Scientist: The target is a RidA family protein from Paraburkholderia: MASITPAKANEFLTTPATDKRAYSLSVSTQGGKTVYLAGQLNIADLDNKPLPGDFDGQARAAFKRIQKTLEQSGGNLSDIVSMTVFITDVRYGEHFADIRREFFAPGKYPASALIAIRNLGIPGALIEIQATAVVGGK

The starting nanobody, numbered sequentially along its chain, is: QWQLVESGGGLVQAGGSLRLSCTASGFTISIALMGWYRQTAGNEREWVAFISDKDKTAYADSVKGRFTISRDNAKNTVYLQMNSLKPEDTAVYYCAAFSGEDLSQPHWGQGTPVTVSS

Folding the sequences together gives this model.
């Protein structure tokens, strides 16, 4: 009984509707190191440009900061399997999907919930992203 | 421990000017994102102005062109110059400091009240 080690890859279950909104119905993985990330809220970017009131800047800064944190754990954004996205206005939702496309390969988006809430913990904050990654999984 | 002490608030007539100061102790502002917020009774605290360690700034639309944030690292102090004041600027003004990697947990000062009379 010989076995062939399968290629290392997560399994993404998608539909045309989930692809359109840049997420997956599920992401299946096995093995690897699970990384639970704290929620990422950014009123400044990695160059310390202040971003209060700037949705696009905050969203991109959150992804870039998450990537930096994952690099410290040996991973990158493609290792994210799940995320919960908190926004302060439901009208940001389709725009957020467009921004998320910038950070993931087509068909390889995380599983996701997007939730509109009244406020985040810092006045001027418009988005917070909490993610879970699996580094080295298949 | 980080402390922020605001000063310079008071009563001023509409059209006048006021300069707020925020002096930090227990940390050096040269590496921090610093900001001013304001709050009126019964309302949420709102952001007013921010300045980064590299002197990049942001202003709320309601104060652009009238307010200027600046800092003096040698005095460990951040300033808010408020010109062309309006009664709508009446609030308690708070200084905030944000640590570099955890921007979700600011440190607040005690606040300094500003009243703009017509």
């Amino acid at each position: 009984m010989a076995s062939i080690t399968p290629a290392k890859a997560n399994e993404f279950l998608t539909t045309p509707a989930t692809d359109k909104r840049a997420y997956s119905l599920s992401v299946s993985t096995q093995g690897g190191k699970t990384v639970y990330l704290a929620g990422q809220l950014n009123i400044a970017d990695l160059d310390n440009k202040p971003l209060p009131g700037d949705f696009d800047g905050q969203a991109r800064a959150a992804f870039k900061r998450i990537q930096k944190t994952l690099e410290q754990s040996g991973g990158n954004l493609s290792d994210i399997v799940s995320m919960t996205v908190f926004i302060t206005d439901v009208r940001y939702g389709e725009h957020f999907a467009d921004i998320r496309r910038e950070f993931f390969a087509p068909g390889k988006y995380p599983a996701s919930a997007l939730i509109a809430i009244r406020n985040l913990g810092i006045p001027g904050a418009l988005i917070e992203i909490q993610a879970t990654a699996v580094v080295g999984g298949k | 421990q980080w402390q922020l002490v605001e000063s310079g608030g008071g009563l001023v007539q509409a059209g006048g000017s006021l300069r707020l100061s925020c002096t930090a102790s227990g940390f050096t502002i040269s590496i921090a994102l610093m900001g001013w917020y304001r709050q009126t009774a019964g309302n949420e605290r709102e952001w007013v102005a921010f300045i980064s360690d590299k002197d990049k700034t942001a202003y709320a639309d309601s104060v652009k062109g009238r307010f200027t944030i600046s800092r003096d690292n040698a005095k460990n102090t951040v300033y808010l110059q408020m010109n062309s004041l309006k009664p709508e600027d009446t609030a308690v003004y708070y200084c905030a400091a944000f640590s570099g990697e955890d921007l979700s947990q600011p440190h607040w000062g005690q606040g300094t009240p500003v009243t703009v009379s017509s």

Colleague: All structures and binding changes here come from a model's prediction of each variant's interface, not from measurement.

Scientist: What does L103W, in the binder's CDR3, do?

Colleague: The design ranks far worse. In the parent sequence, L103 rests against I43 and A44 in a target loop. With tryptophan there, the model cannot place the nanobody with confidence, so there are no reliable new contacts to compare. Tryptophan keeps the position hydrophobic, but its double ring may be too bulky for this spot.

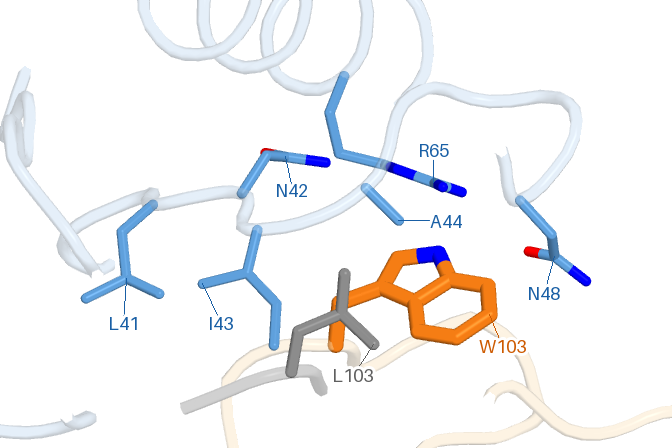
L103W near target L41, N42, I43, A44, N48 and R65, with the old side chain gray, the new one orange and target residues blue. These views use one predicted model apiece and draw its polar contacts as dashes; the text counts only contacts that most of the models share.

Scientist: What about L103F, together with D55G in CDR2?

Colleague: Predicted affinity is about the same, so the parent sequence stays. Binder position 55 makes no consistent target contact before or after. F103 keeps leucine's contacts with target I43 and A44 and adds N42. Elsewhere, binder E101 reaches target R65, while binder L33 loses target P50. A single aromatic ring seems to fit at 103, though the pair brings no net gain.

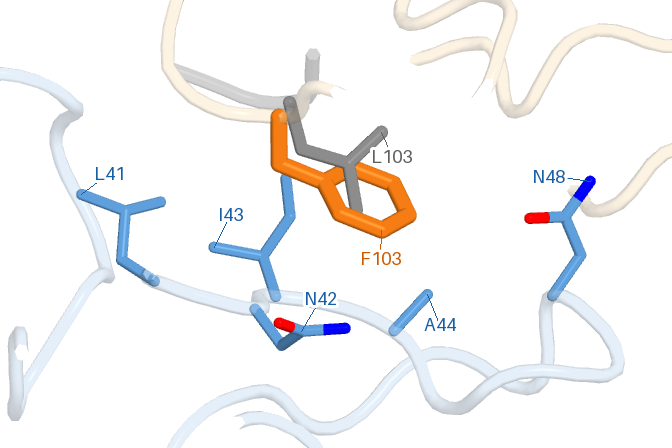
L103F beside target L41, N42, I43, A44 and N48.

Scientist: How does L33V in CDR1 fare with D53E in CDR2?

Colleague: That design is a much poorer predicted binder. In the parent sequence, L33 lies against target I43 and P50, and D53 hydrogen bonds to target N48. The variant has no dependable bound arrangement. Shorter valine might fall short of the nonpolar surface, and longer glutamate might misalign the hydrogen bond, but either mutation or both could be responsible.

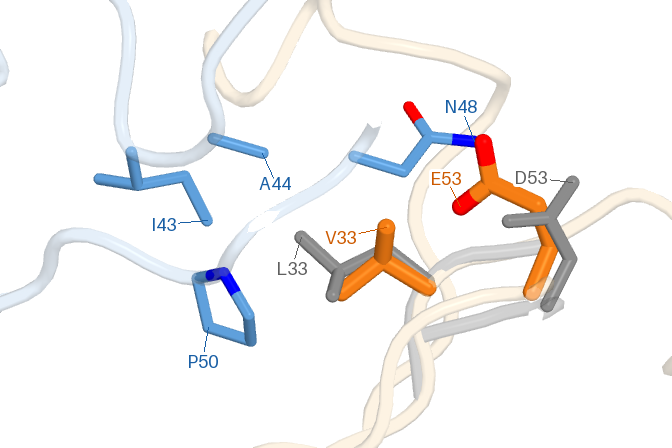
L33V and D53E laid onto the parent's pose, with target I43, A44, N48 and P50.

Scientist: And L103K, back in CDR3?

Colleague: It ranks lower. Leucine's contacts with target I43 and A44 give way to an uncertain placement of the whole binder. Lysine has a hydrocarbon stem, but its charged tip is costly to take out of water, which probably makes it a poor partner for those nonpolar side chains.

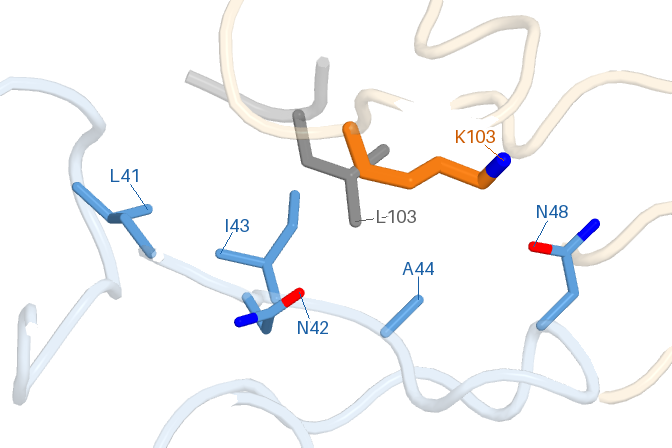
L103K with target L41, N42, I43, A44 and N48.

Scientist: What happens with F50W in CDR2?

Colleague: Predicted affinity is far lower. Binder F50 touches target I43, P50 and P52, and a flat aromatic face is a good match for proline rings. With W50, the model finds no convincing complex. Since both residues are aromatic, I would infer that the size and shape of the ring matter here.

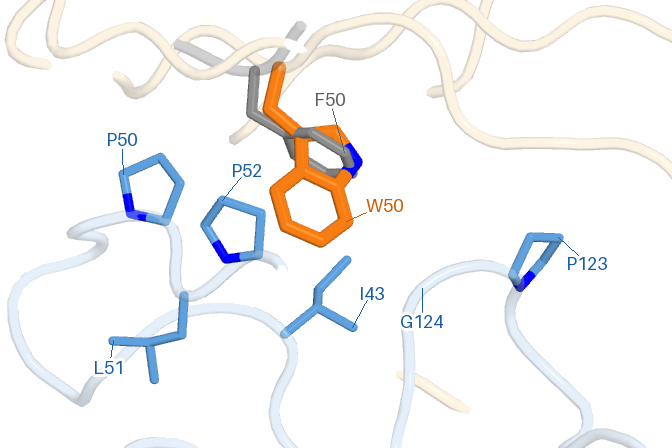
F50W among target I43, P50, L51, P52, P123 and G124.

Scientist: K54D reverses a charge in CDR2. How does it rank?

Colleague: Far below the parent sequence. Binder K54 only grazes target D47, yet the aspartate version cannot be positioned reliably. So faint a contact does not explain so large a drop. One possibility is repulsion, since the new negative charge would sit near target D47 and between the binder's own D53 and D55.

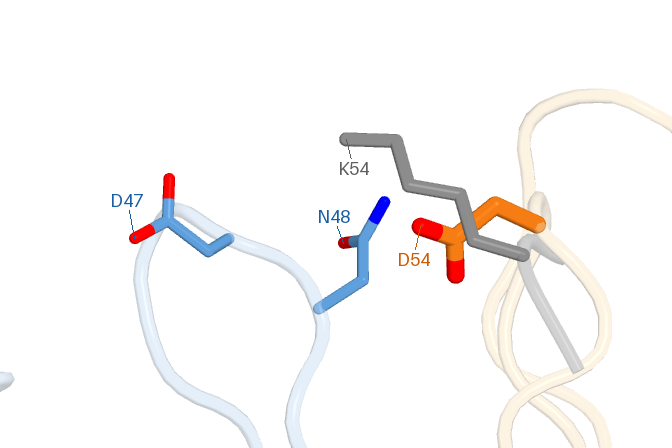
K54D next to target D47 and N48.

Scientist: What about its neighbor, with D53Y?

Colleague: This design also ranks far worse. The parent's D53 hydrogen bonds to target N48, whereas tyrosine leaves the binding mode unresolved. Tyrosine can form hydrogen bonds too, but its hydroxyl sits beyond a large ring, probably too far out for a partner that short aspartate already reaches.

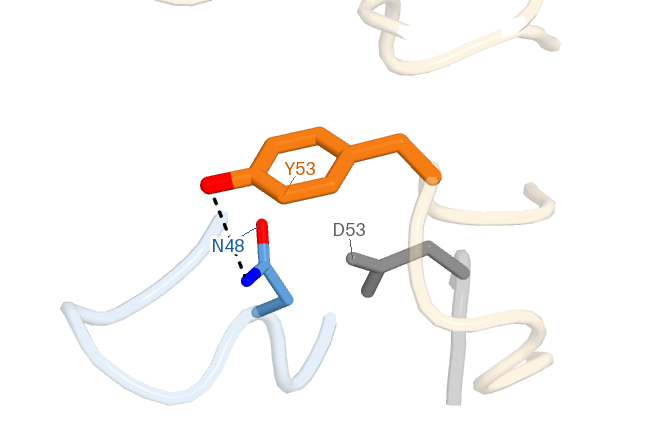
D53Y alongside target N48.

Scientist: How does F98L in CDR3 compare?

Colleague: It ranks about level, and the parent sequence is kept. Like phenylalanine, L98 sits against target I43 and I122, although binder L103 loses its contact with I43. These isoleucines appear content with a hydrophobic partner whether or not it is aromatic.

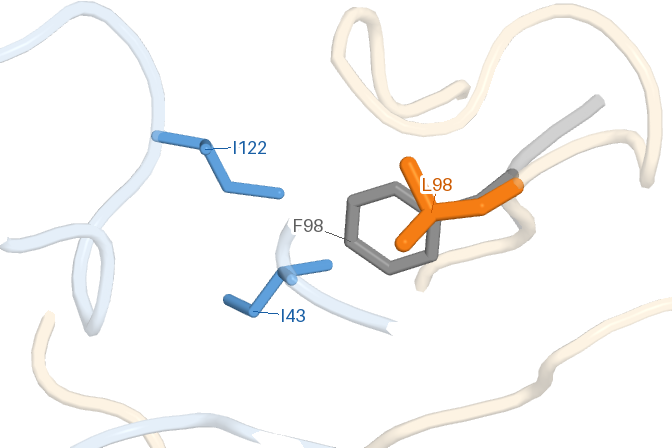
F98L with target I43 and I122.

Scientist: And F98Y combined with S104V, also in CDR3?

Colleague: Together they give a far poorer predicted binder. Beforehand, binder F98 contacts target I43 and I122, and binder S104 just brushes I122. Afterward, no trustworthy pose emerges. Tyrosine may push a hydroxyl into a nonpolar patch, or branched valine may crowd the loop. This design cannot separate those explanations.

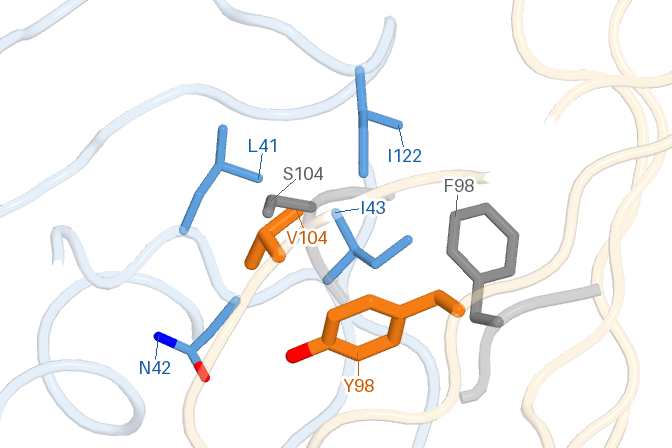
F98Y and S104V near target L41, N42, I43 and I122.

Scientist: What does L33F do in CDR1?

Colleague: It ranks much lower. The parent's leucine fits against target I43 and P50, but with phenylalanine the model is unsure where the binder sits. A rigid ring may not fit the space. Valine here also belonged to a much poorer design, which is consistent with a narrow size preference, though that design carried D53E as well.

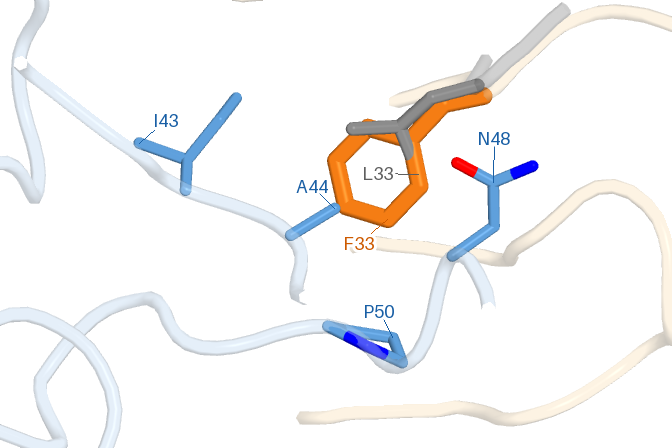
L33F beside target I43, A44, N48 and P50.

Scientist: What if L103G removes that CDR3 side chain altogether?

Colleague: Predicted affinity falls sharply. Glycine has nothing to replace leucine's packing against target I43 and A44, and no clear complex is predicted. It may also make the loop floppier. Taken with tryptophan, lysine and phenylalanine, this suggests that position 103 needs nonpolar bulk, up to a limit.

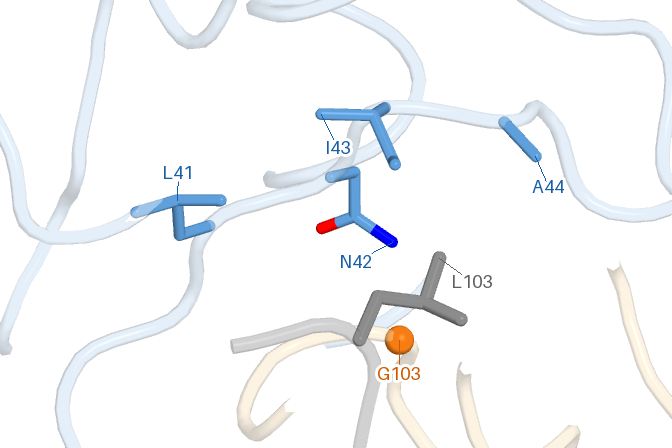
L103G with target L41, N42, I43 and A44.

Scientist: How about A58S in CDR2?

Colleague: The design ranks far worse. The methyl group of binder A58 touches target P52, while the serine variant has no well-defined pose. Serine adds only a hydroxyl, but burying it against proline without a hydrogen bond partner could be costly. The contact alone does not account for the size of the loss.

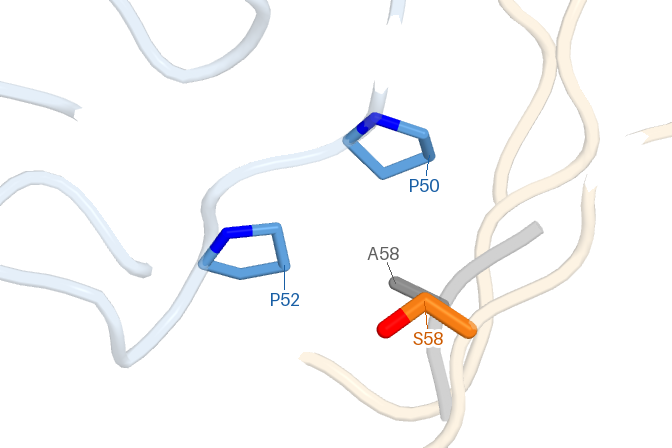
A58S near target P50 and P52.

Scientist: What comes of G100E in CDR3?

Colleague: It ranks better and becomes the parent sequence. Neither glycine nor glutamate at this position holds a steady contact with the target, so the contacts do not explain the gain. Replacing glycine might restrain the loop, or the added charge might act at a distance, but both ideas are conjecture.

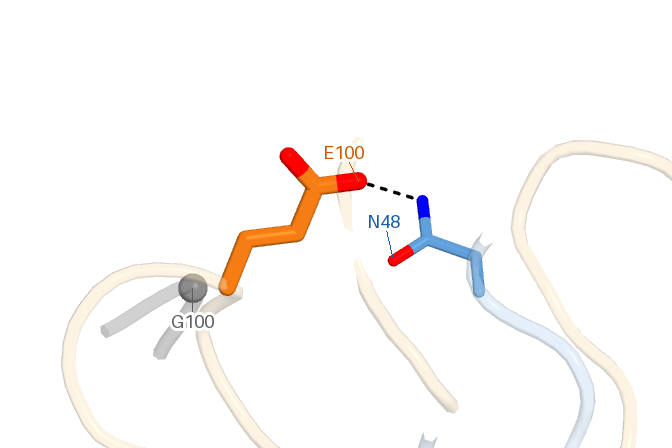
G100E shown with target N48.

Scientist: From that parent, what do E100D and L103F do together?

Colleague: Predicted affinity is higher, and both mutations carry forward. Binder D100 lightly touches R65 on a target helix, where E100 had no regular partner, and their opposite charges may help. Binder L103 contacts only target A44 in this parent, whereas F103 spreads across L41, N42, I43, A44 and R65. Binder D53 also settles against target N48.

The ring's broader coverage is a plausible reason for the gain. However, L103F made no net difference when paired with D55G, and neither mutation appears alone here, so the credit belongs to the pair.

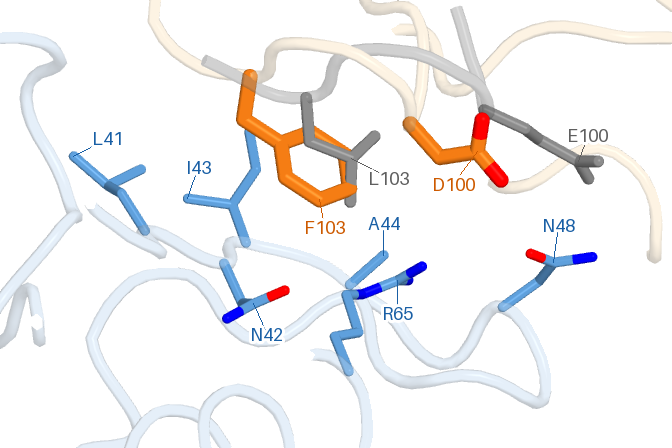
L103F and E100D with target L41, N42, I43, A44, N48 and R65.

Scientist: How do S104G and P106L, further along CDR3, fare?

Colleague: That design ranks worse, so neither is kept. Binder position 104 still skims target I122, and L106 leans on I122 as proline did. The differences lie elsewhere: binder F103 loses target L41 and N42, and binder D53 loses its packing against target N48, although framework W47 gains target G53. Adding glycine and removing proline both free the backbone, so a looser CDR3 may present F103 less well.

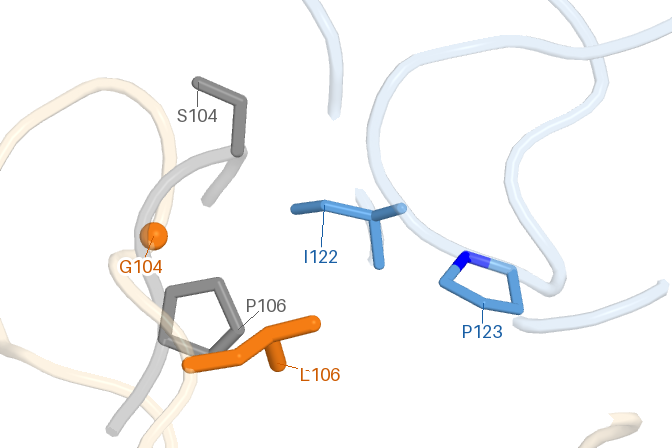
P106L and S104G beside target I122 and P123.

Scientist: And D53S in CDR2?

Colleague: It is a better predicted binder and becomes the parent sequence. S53 keeps the hydrogen bond to target N48, without aspartate's additional packing there. Binder K54 now rests against N48, while binder F103 loses target R65. A small, uncharged side chain may make this bond with less crowding or a lower cost of shedding water. That would fit the poor results with tyrosine and, alongside L33V, glutamate.

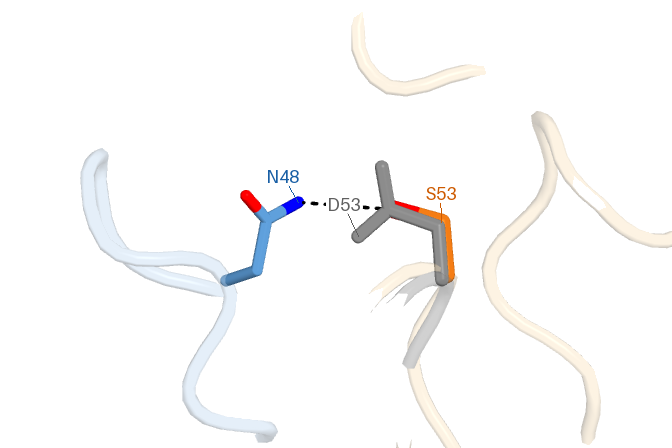
D53S next to target N48.

Scientist: Which design ranks highest overall?

Colleague: The one carrying D53S, G100D and L103F relative to the start. It ranks far above the starting nanobody, and its predicted interface is moderately confident. Its sequence is: QWQLVESGGGLVQAGGSLRLSCTASGFTISIALMGWYRQTAGNEREWVAFISSKDKTAYADSVKGRFTISRDNAKNTVYLQMNSLKPEDTAVYYCAAFSDEDFSQPHWGQGTPVTVSS

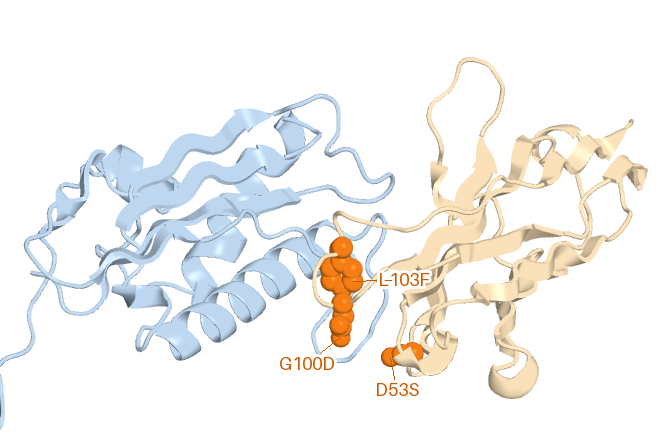
The whole final complex, with the target pale blue, the binder pale orange and side chains that differ from the start as orange spheres.

Scientist: So what does this target want from a binder?

Colleague: The predictions favor closely sized nonpolar side chains against its loops. Binder L33, F50 and A58 cover the patch formed by target I43, P50 and P52. Binder position 98 bridges target I43 and I122 with either phenylalanine or leucine, and binder P106 also meets I122. At 103, leucine or phenylalanine fits, and the best design pairs D100 with an F103 that covers target L41 through A44.

Around target N48, the predictions favor small hydrogen bonding residues. In the final model, binder S53 bonds to N48, S52 to its backbone, and K56 to the backbone of target D47. The framework takes part too: Y37 bonds to the backbone of target P123, E44 bonds to target N119, and W47 lies against target P52 and G124. No design varies those framework residues, S52 or K56, so their preferences remain open.

For predicted affinity, avoid larger rings at binder positions 33, 50 and 53, serine at 58, aspartate at 54, and tryptophan, lysine or glycine at 103. The pairs L33V with D53E, F98Y with S104V, and S104G with P106L also rank lower, though the share of each mutation is unknown.